Designing a nanobody against a bacterial nucleotidyl transferase domain

The target is a bacterial protein containing a polymerase nucleotidyl transferase domain, and the binder is a nanobody.

Target sequence: MAVKTLHTKDEILKLLEENREQIKEFGVSKLGLFGSYAKNEQTEESDMDFLVLFDEGQKNYDNLFHTAEYLESLFGCEVDVLTDKSISSWLKPYIDEHIVYVEFND

Starting nanobody: EVQLVESGGGLVQPGGSLRLSCAASDYTFSRYLAGWYRQAPGKGREFVAAISGDGSPGYADSVKGRFTISRDNSKNTVYLQMNSLRAEDTAVYYCAAQEKPSSDETYWGQGTQVTVSS

Computed backbone of the complex, before any changes:
């Protein structure tokens, strides 16, 4: 049975921090949470949205795919991931208004 | 292919109100991010507001508190309620939509003119 969990923003950020070692293994340097989950406006219909930034040389389809797969497993819901290259210019102001980052490289 | 048709533009006095509509041809529009951009003469396009498929809105600072974006998914329509209009709001207003943030296809309407003049 697949159960969609309606995580709050703070719960998402906490779980990302608690699981930072695994996320870093995909070459991820920073994750940005945006969309309804970042505003605590999520519903059961909402996708969880992330902007993924990679360490130099780590940006590739396999790492992006595995990051998305891991995040879906971690949160128990569908996740949409994008990179800075894939952001449509018309959406950037909307995303920038509310995006919340977690950095993994100290 | 999604076609977007804007309506509701017109001439209005400062302090007045208008409501813009963006109707989509496709029933899956309810899952799209949709929003409004505007372009004044001699200027580039400026972000106004956007709303996610699940109804989470966002606004440019210049319109916060005056404009409200909303959607009615049963009608495949996104609305922009514009209150307390100012001369600087004069522009062609364009509707835009995209299925997911990660998608690479953005659909645009043809625009509707809003003129705020005394």
């Amino acid at each position: 049975m697949a159960v969609k969990t309606l995580h709050t923003k703070d719960e998402i950020l906490k779980l990302l921090e608690e699981n930072r070692e695994q996320i870093k293994e995909f070459g991820v340097s920073k994750l940005g949470l945006f969309g309804s989950y970042a505003k605590n406006e999520q519903t059961e219909e909402s996708d969880m949205d992330f902007l993924v930034l990679f360490d130099e040389g780590q940006k590739n389809y396999d790492n992006l795919f595995h990051t998305a797969e891991y995040l879906e497993s971690l949160f128990g819901c569908e996740v949409d991931v994008l990179t800075d290259k894939s952001i449509s210019s018309w959406l950037k102001p909307y995303i920038d208004e509310h995006i919340v980052y977690v950095e993994f490289n100290d | 292919e999604v076609q977007l048709v804007e309506s509701g533009g017109g001439l209005v006095q400062p302090g007045g109100s208008l409501r813009l509509s963006c109707a989509a041809s496709d029933y899956t529009f309810s899952r799209y991010l949709a929003g409004w951009y505007r372009q004044a003469p001699g200027k580039g396009r400026e972000f106004v507001a956007a709303i996610s498929g699940d109804g989470s809105p966002g606004y440019a600072d210049s319109v916060k508190g005056r404009f409200t974006i909303s959607r009615d998914n049963s009608k495949n329509t996104v609305y922009l309620q514009m209150n307390s209009l100012r001369a600087e709001d004069t522009a062609v207003y364009y509707c835009a939509a995209q299925e997911k943030p990660s998608s690479d296809e953005t659909y645009w309407g043809q625009g509707t003119q809003v003129t705020v003049s005394s």

Residues are numbered sequentially along each chain, not by an antibody scheme. The target's site includes a largely helical stretch bearing W90, L91, Y94 and E97, a neighbouring surface with F34, D49, D80 and L82, and a polar patch of S36, K39, E41 and S46. Every structure and outcome here is computed, and none has been measured.

Each step makes one or more nanobody substitutions in the current lead, initially the starting sequence, and is compared with that lead.

Step 1. S52W + Q98Y is predicted to be severely damaging, and no reliable pose emerges. In the lead, S52 in CDR2 only grazes target Y94, while Q98 in CDR3 hydrogen-bonds to target S88 and W90 and rests against W90 and L91. The new rings may crowd the interface, or the glutamine's bonds may be missed; the pair cannot be separated.

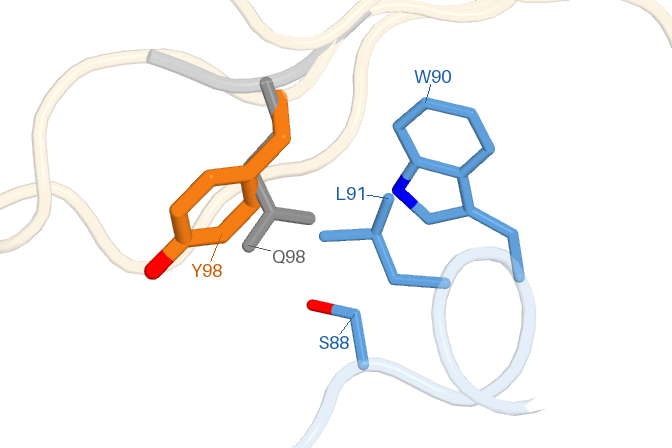
Q98Y overlaid on the earlier pose near target S88, W90 and L91, with the old side chain gray, the new one orange and target residues blue. Dashes in these pictures mark polar contacts in a single prediction; the text goes by what most predictions agree on, which may be fewer bonds.

Step 2. With A96P, predicted affinity increases, and this variant becomes the current lead. Both alanine and proline at this CDR3 position lie against target W90, while binder S56 loses its packing with target S36. The contacts do not explain the gain, though proline may stiffen the base of the loop in a useful shape.

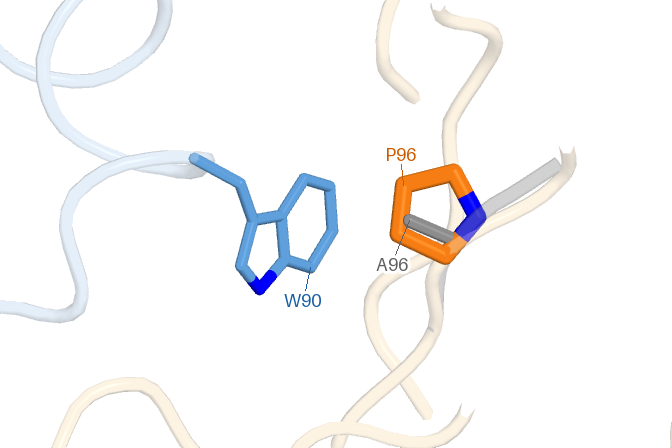
A96P beside target W90.

Step 3. L33I + P96S is predicted to destabilize the complex greatly, leaving no credible pose. The lead's L33, in CDR1, touches target W90, L91 and Y94, and its P96 touches W90. Serine would be more flexible and polar beside that ring, but the altered branching at position 33 could also contribute.

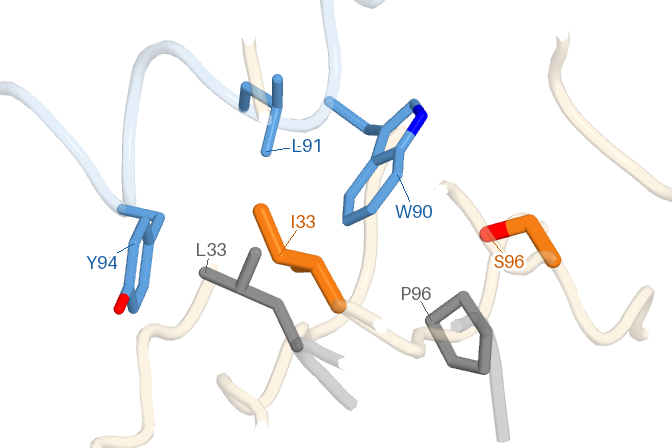
L33I + P96S with target W90, L91 and Y94.

Step 4. Predicted affinity decreases with S52L + Y59R. Leucine packs against target G35 and Y94, where serine made only glancing contact, and position 59 just brushes target E97 as either tyrosine or arginine. Nearby, binder S56 and P101 gain contacts, while Q98 loses target L91. Added contacts do not guarantee a better design, and neither substitution can be singled out.

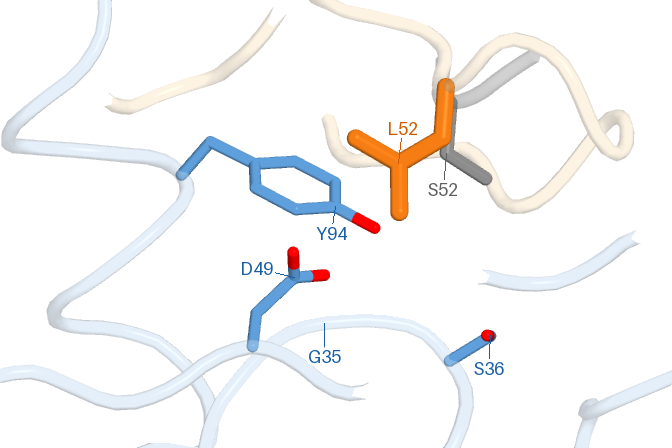
S52L among target G35, S36, D49 and Y94.

Step 5. D54S is predicted to be highly damaging, with no dependable pose. The lead's aspartate, in CDR2, hydrogen-bonds to target S36 and S46. A carboxylate is a strong acceptor for serine hydroxyls, and a shorter, neutral side chain probably cannot bridge them.

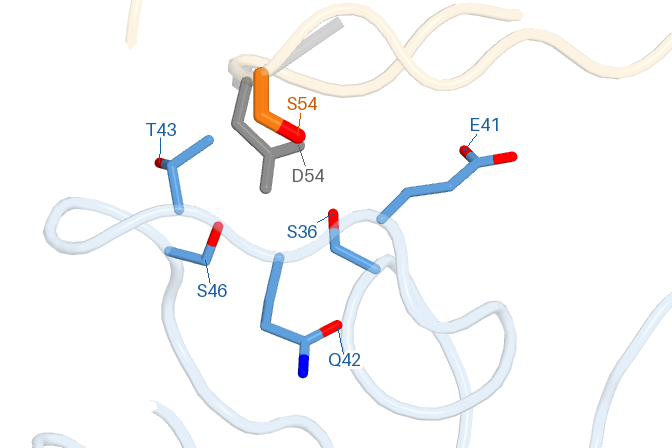
D54S overlaid on the earlier pose near target S36, E41, T43 and S46.

Step 6. L33I + P101W is predicted to be advantageous and is carried forward alongside P96. In CDR3, P101 touched only target F34. Tryptophan reaches target F34, L82, L91, Y94 and I95, packs against and hydrogen-bonds to D49, and bonds to S88 through its backbone. A large ring with an NH donor plausibly suits this nonpolar hollow edged by an acid. Meanwhile, I33 keeps only target L91, binder S102 trades its bonds to target D80 for packing on S86, and binder W108 leaves target W90. The gain belongs to the pair.

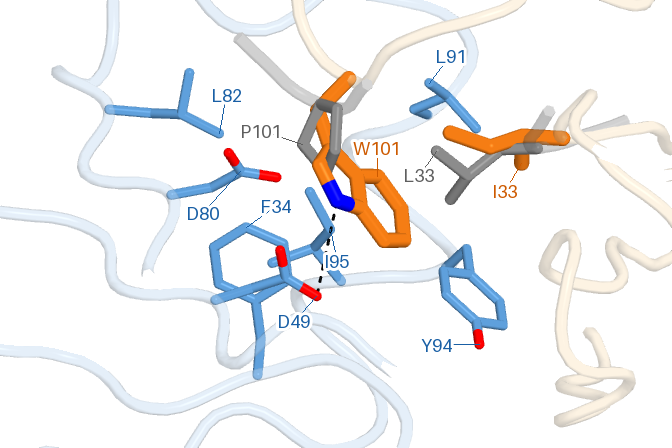
P101W + L33I with target F34, D49, D80, L82, L91, Y94 and I95.

Step 7. D54Q brings a large decrease in predicted affinity, and the pose shifts. Glutamine gives up target S36 and S46 and meets D47 instead, while binder S56 loses its bonds to target K39 and E41. A new salt bridge between binder K100 and target D80 does not compensate. The longer, uncharged side chain seems unable to hold CDR2 in place.

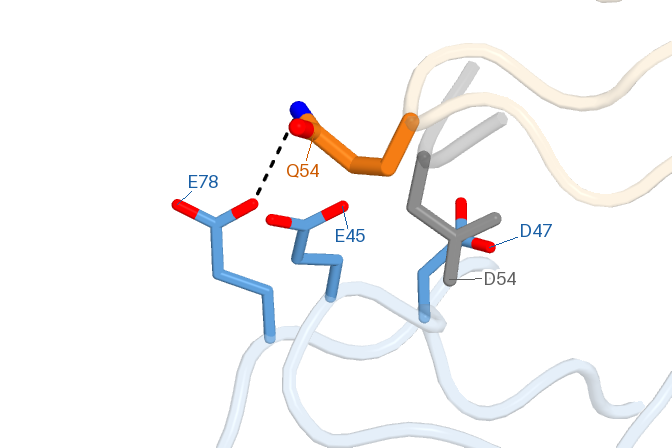
D54Q near target E45, D47 and E78, with the old binder overlaid on the new pose.

Step 8. G35K + S102T is predicted to be very damaging, and no convincing pose is found. Binder G35 sits at the fringe of target W90, and S102 lies against target S86. A lysine may not fit where glycine was, but threonine's extra methyl group cannot be excluded as a cause.

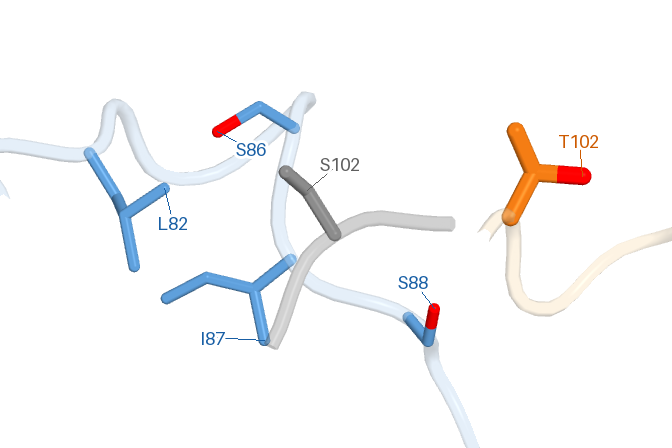
S102T overlaid on the earlier pose near target L82, S86, I87 and S88.

Step 9. S56N is predicted to destabilize the complex. The CDR2 serine hydrogen-bonds to target K39 and E41, packs against S36 and E41, and bonds to Y94 through its backbone. Asparagine keeps the links to E41 and Y94, but only packs against K39 and loses S36; binder W101 also loses target L91. A compact hydroxyl may fit this patch better than an amide.

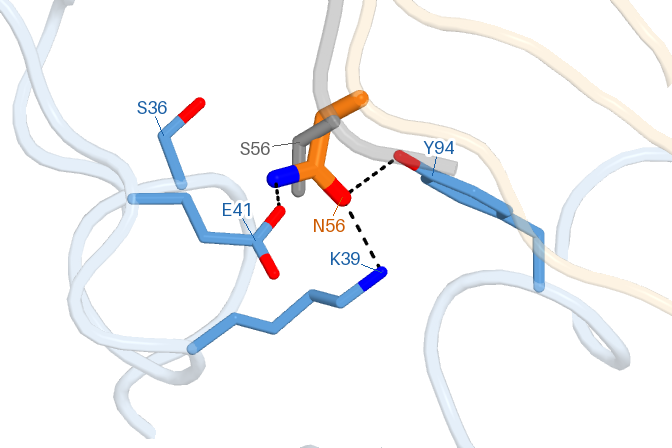
S56N among target S36, K39, E41 and Y94.

Step 10. For S56H, predicted affinity decreases. Histidine retains the hydrogen bonds to target K39, E41 and Y94, but packs against K39 in place of S36. Since the bonds survive, size or shape is the likelier problem, which would also fit the asparagine result.

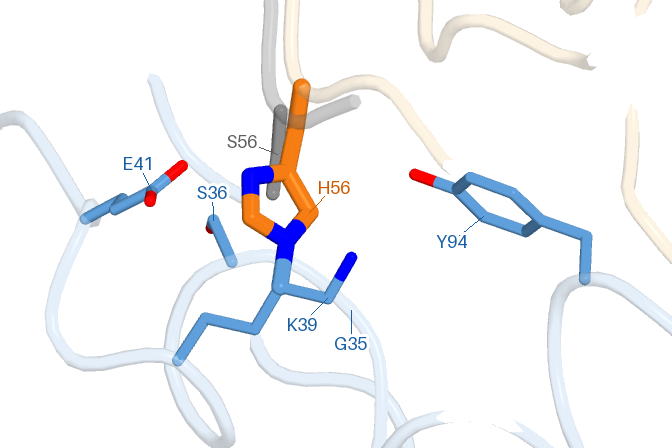
S56H among target G35, S36, K39, E41 and Y94.

Step 11. G35N + D54S is predicted to be severely damaging and yields no trustworthy pose. It removes the aspartate that bonds to target S36 and S46 and adds bulk near target W90. D54S alone was enough for such a result in step 5, so little is learned about position 35.

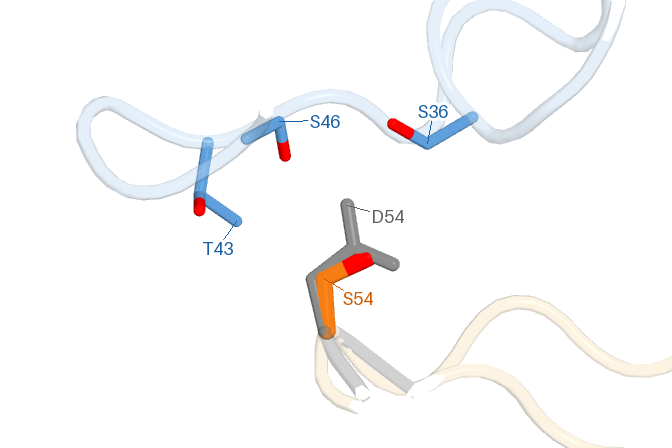
D54S overlaid on the earlier pose near target S36, T43 and S46.

Step 12. Predicted affinity decreases sharply with P57Y + P96Y, which cannot be placed with confidence. In the lead, the P57 backbone bonds to target K39, and P96 rests on target W90. Two tyrosines add bulk and remove two backbone restraints, and either could be responsible.

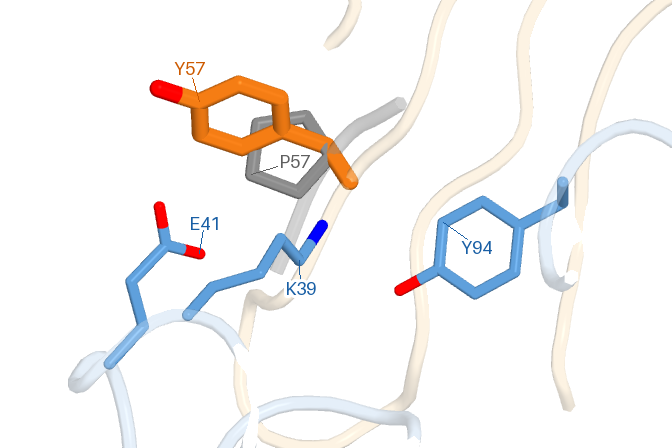
P57Y overlaid on the earlier pose near target K39, E41 and Y94.

Step 13. D54Y is predicted to be damaging. Tyrosine merely skims target S36, E45 and S46, without the aspartate's hydrogen bonds, and binder S56 shifts its packing from target S36 and E41 to K39. The penalty is milder than for serine or glutamine, but all three results suggest that a short acid fits best.

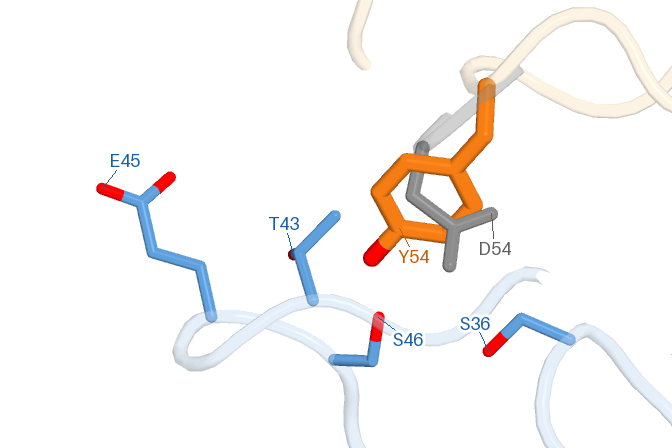
D54Y near target S36, T43, E45 and S46.

Step 14. G58R is predicted to destabilize the complex severely, with no reliable pose. This CDR2 glycine lies just within reach of target K39, Y94 and E97. Although an acid is nearby, arginine may lack room, or the loop may need glycine's backbone freedom.

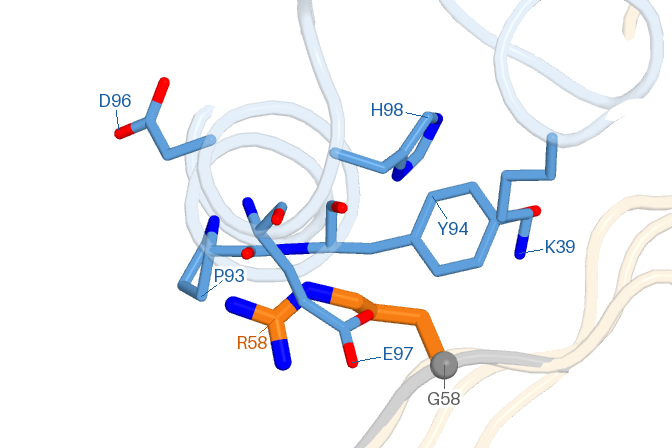
G58R overlaid on the earlier pose near target K39, P93, Y94 and E97.

Step 15. I33V + W101P is predicted to be tolerated, coming out about level, so the current lead stays. Valine touches target W90 as well as L91. Proline keeps only target F34 and L91 from the tryptophan's many partners, but binder S102 regains its bonds to target D80, and K100 packs there too. These recovered contacts may offset the loss, and tryptophan is evidently not indispensable in the models.

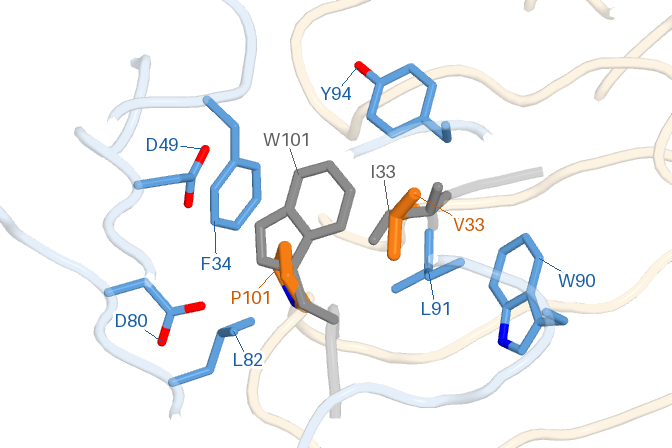
W101P + I33V with target F34, D49, D80, L82, W90, L91 and Y94.

Step 16. Q98P is predicted to be highly damaging, and no credible pose remains. Proline cannot supply the glutamine's side-chain bonds to target S88 and W90, and it may distort CDR3. Loss of that amide could explain step 1 as well.

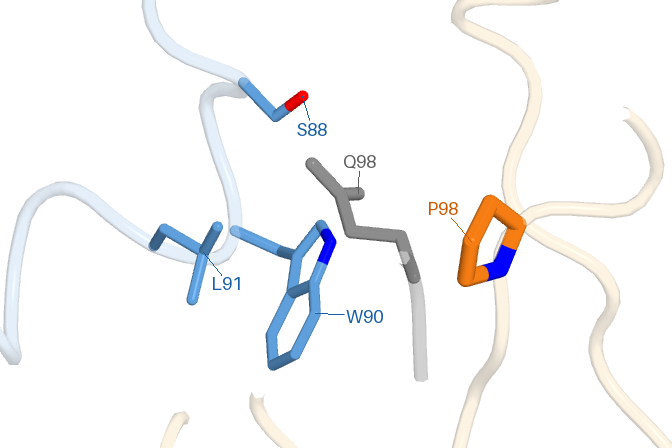
Q98P overlaid on the earlier pose near target S88, W90 and L91.

Step 17. With P96A + W101P, predicted affinity decreases greatly. Alanine still touches target W90, but P101 reaches only target F34, and small gains by binder I33, Y37 and K100 do not compensate. Unlike in step 15, S102 does not recover target D80. This variant differs from that one at positions 33 and 96, so the contrast agrees with a benefit from P96 without isolating it.

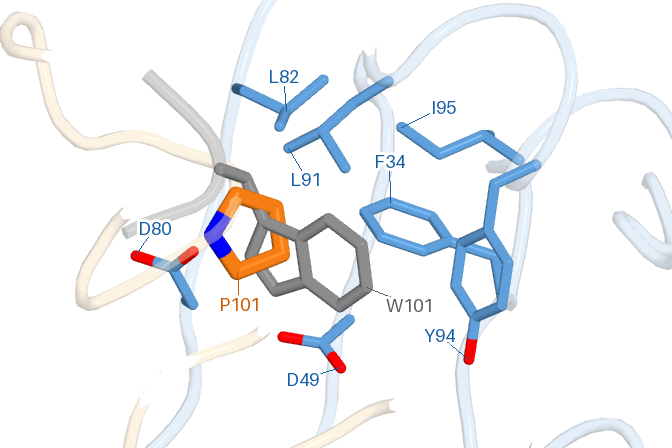
W101P with target F34, D49, D80, L82, L91, Y94 and I95.

The best design overall comes from step 6 and carries L33I + A96P + P101W. It is predicted to bind better than the starting nanobody, and its modelled interface is moderately confident.

Final nanobody: EVQLVESGGGLVQPGGSLRLSCAASDYTFSRYIAGWYRQAPGKGREFVAAISGDGSPGYADSVKGRFTISRDNSKNTVYLQMNSLRAEDTAVYYCPAQEKWSSDETYWGQGTQVTVSS

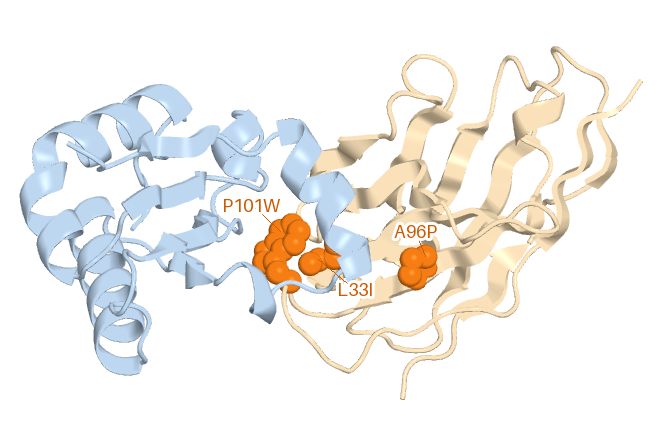
The final complex, with the target pale blue, the binder pale orange and the side chains that differ from the start as orange spheres.

Against this target, the predictions favor surrounding W90 with binder Y37, P96, Q98 and T106, with proline at 96 and a hydrogen-bonding glutamine at 98. Binder F47 and A50 cover target Y94, and K64 pairs with target E97. At the polar patch, they favor a short acid at binder 54 for target S36 and S46, and a small hydroxyl at 56 for target K39 and E41.

The hollow around target F34 accepts tryptophan at binder 101 alongside isoleucine at 33, though proline with valine does about as well. The predictions argue against replacing binder D54, enlarging S56, or putting arginine at 58 or proline at 98. Larger side chains at binder 35, 52 and 57 also look risky, but were tried only alongside other substitutions.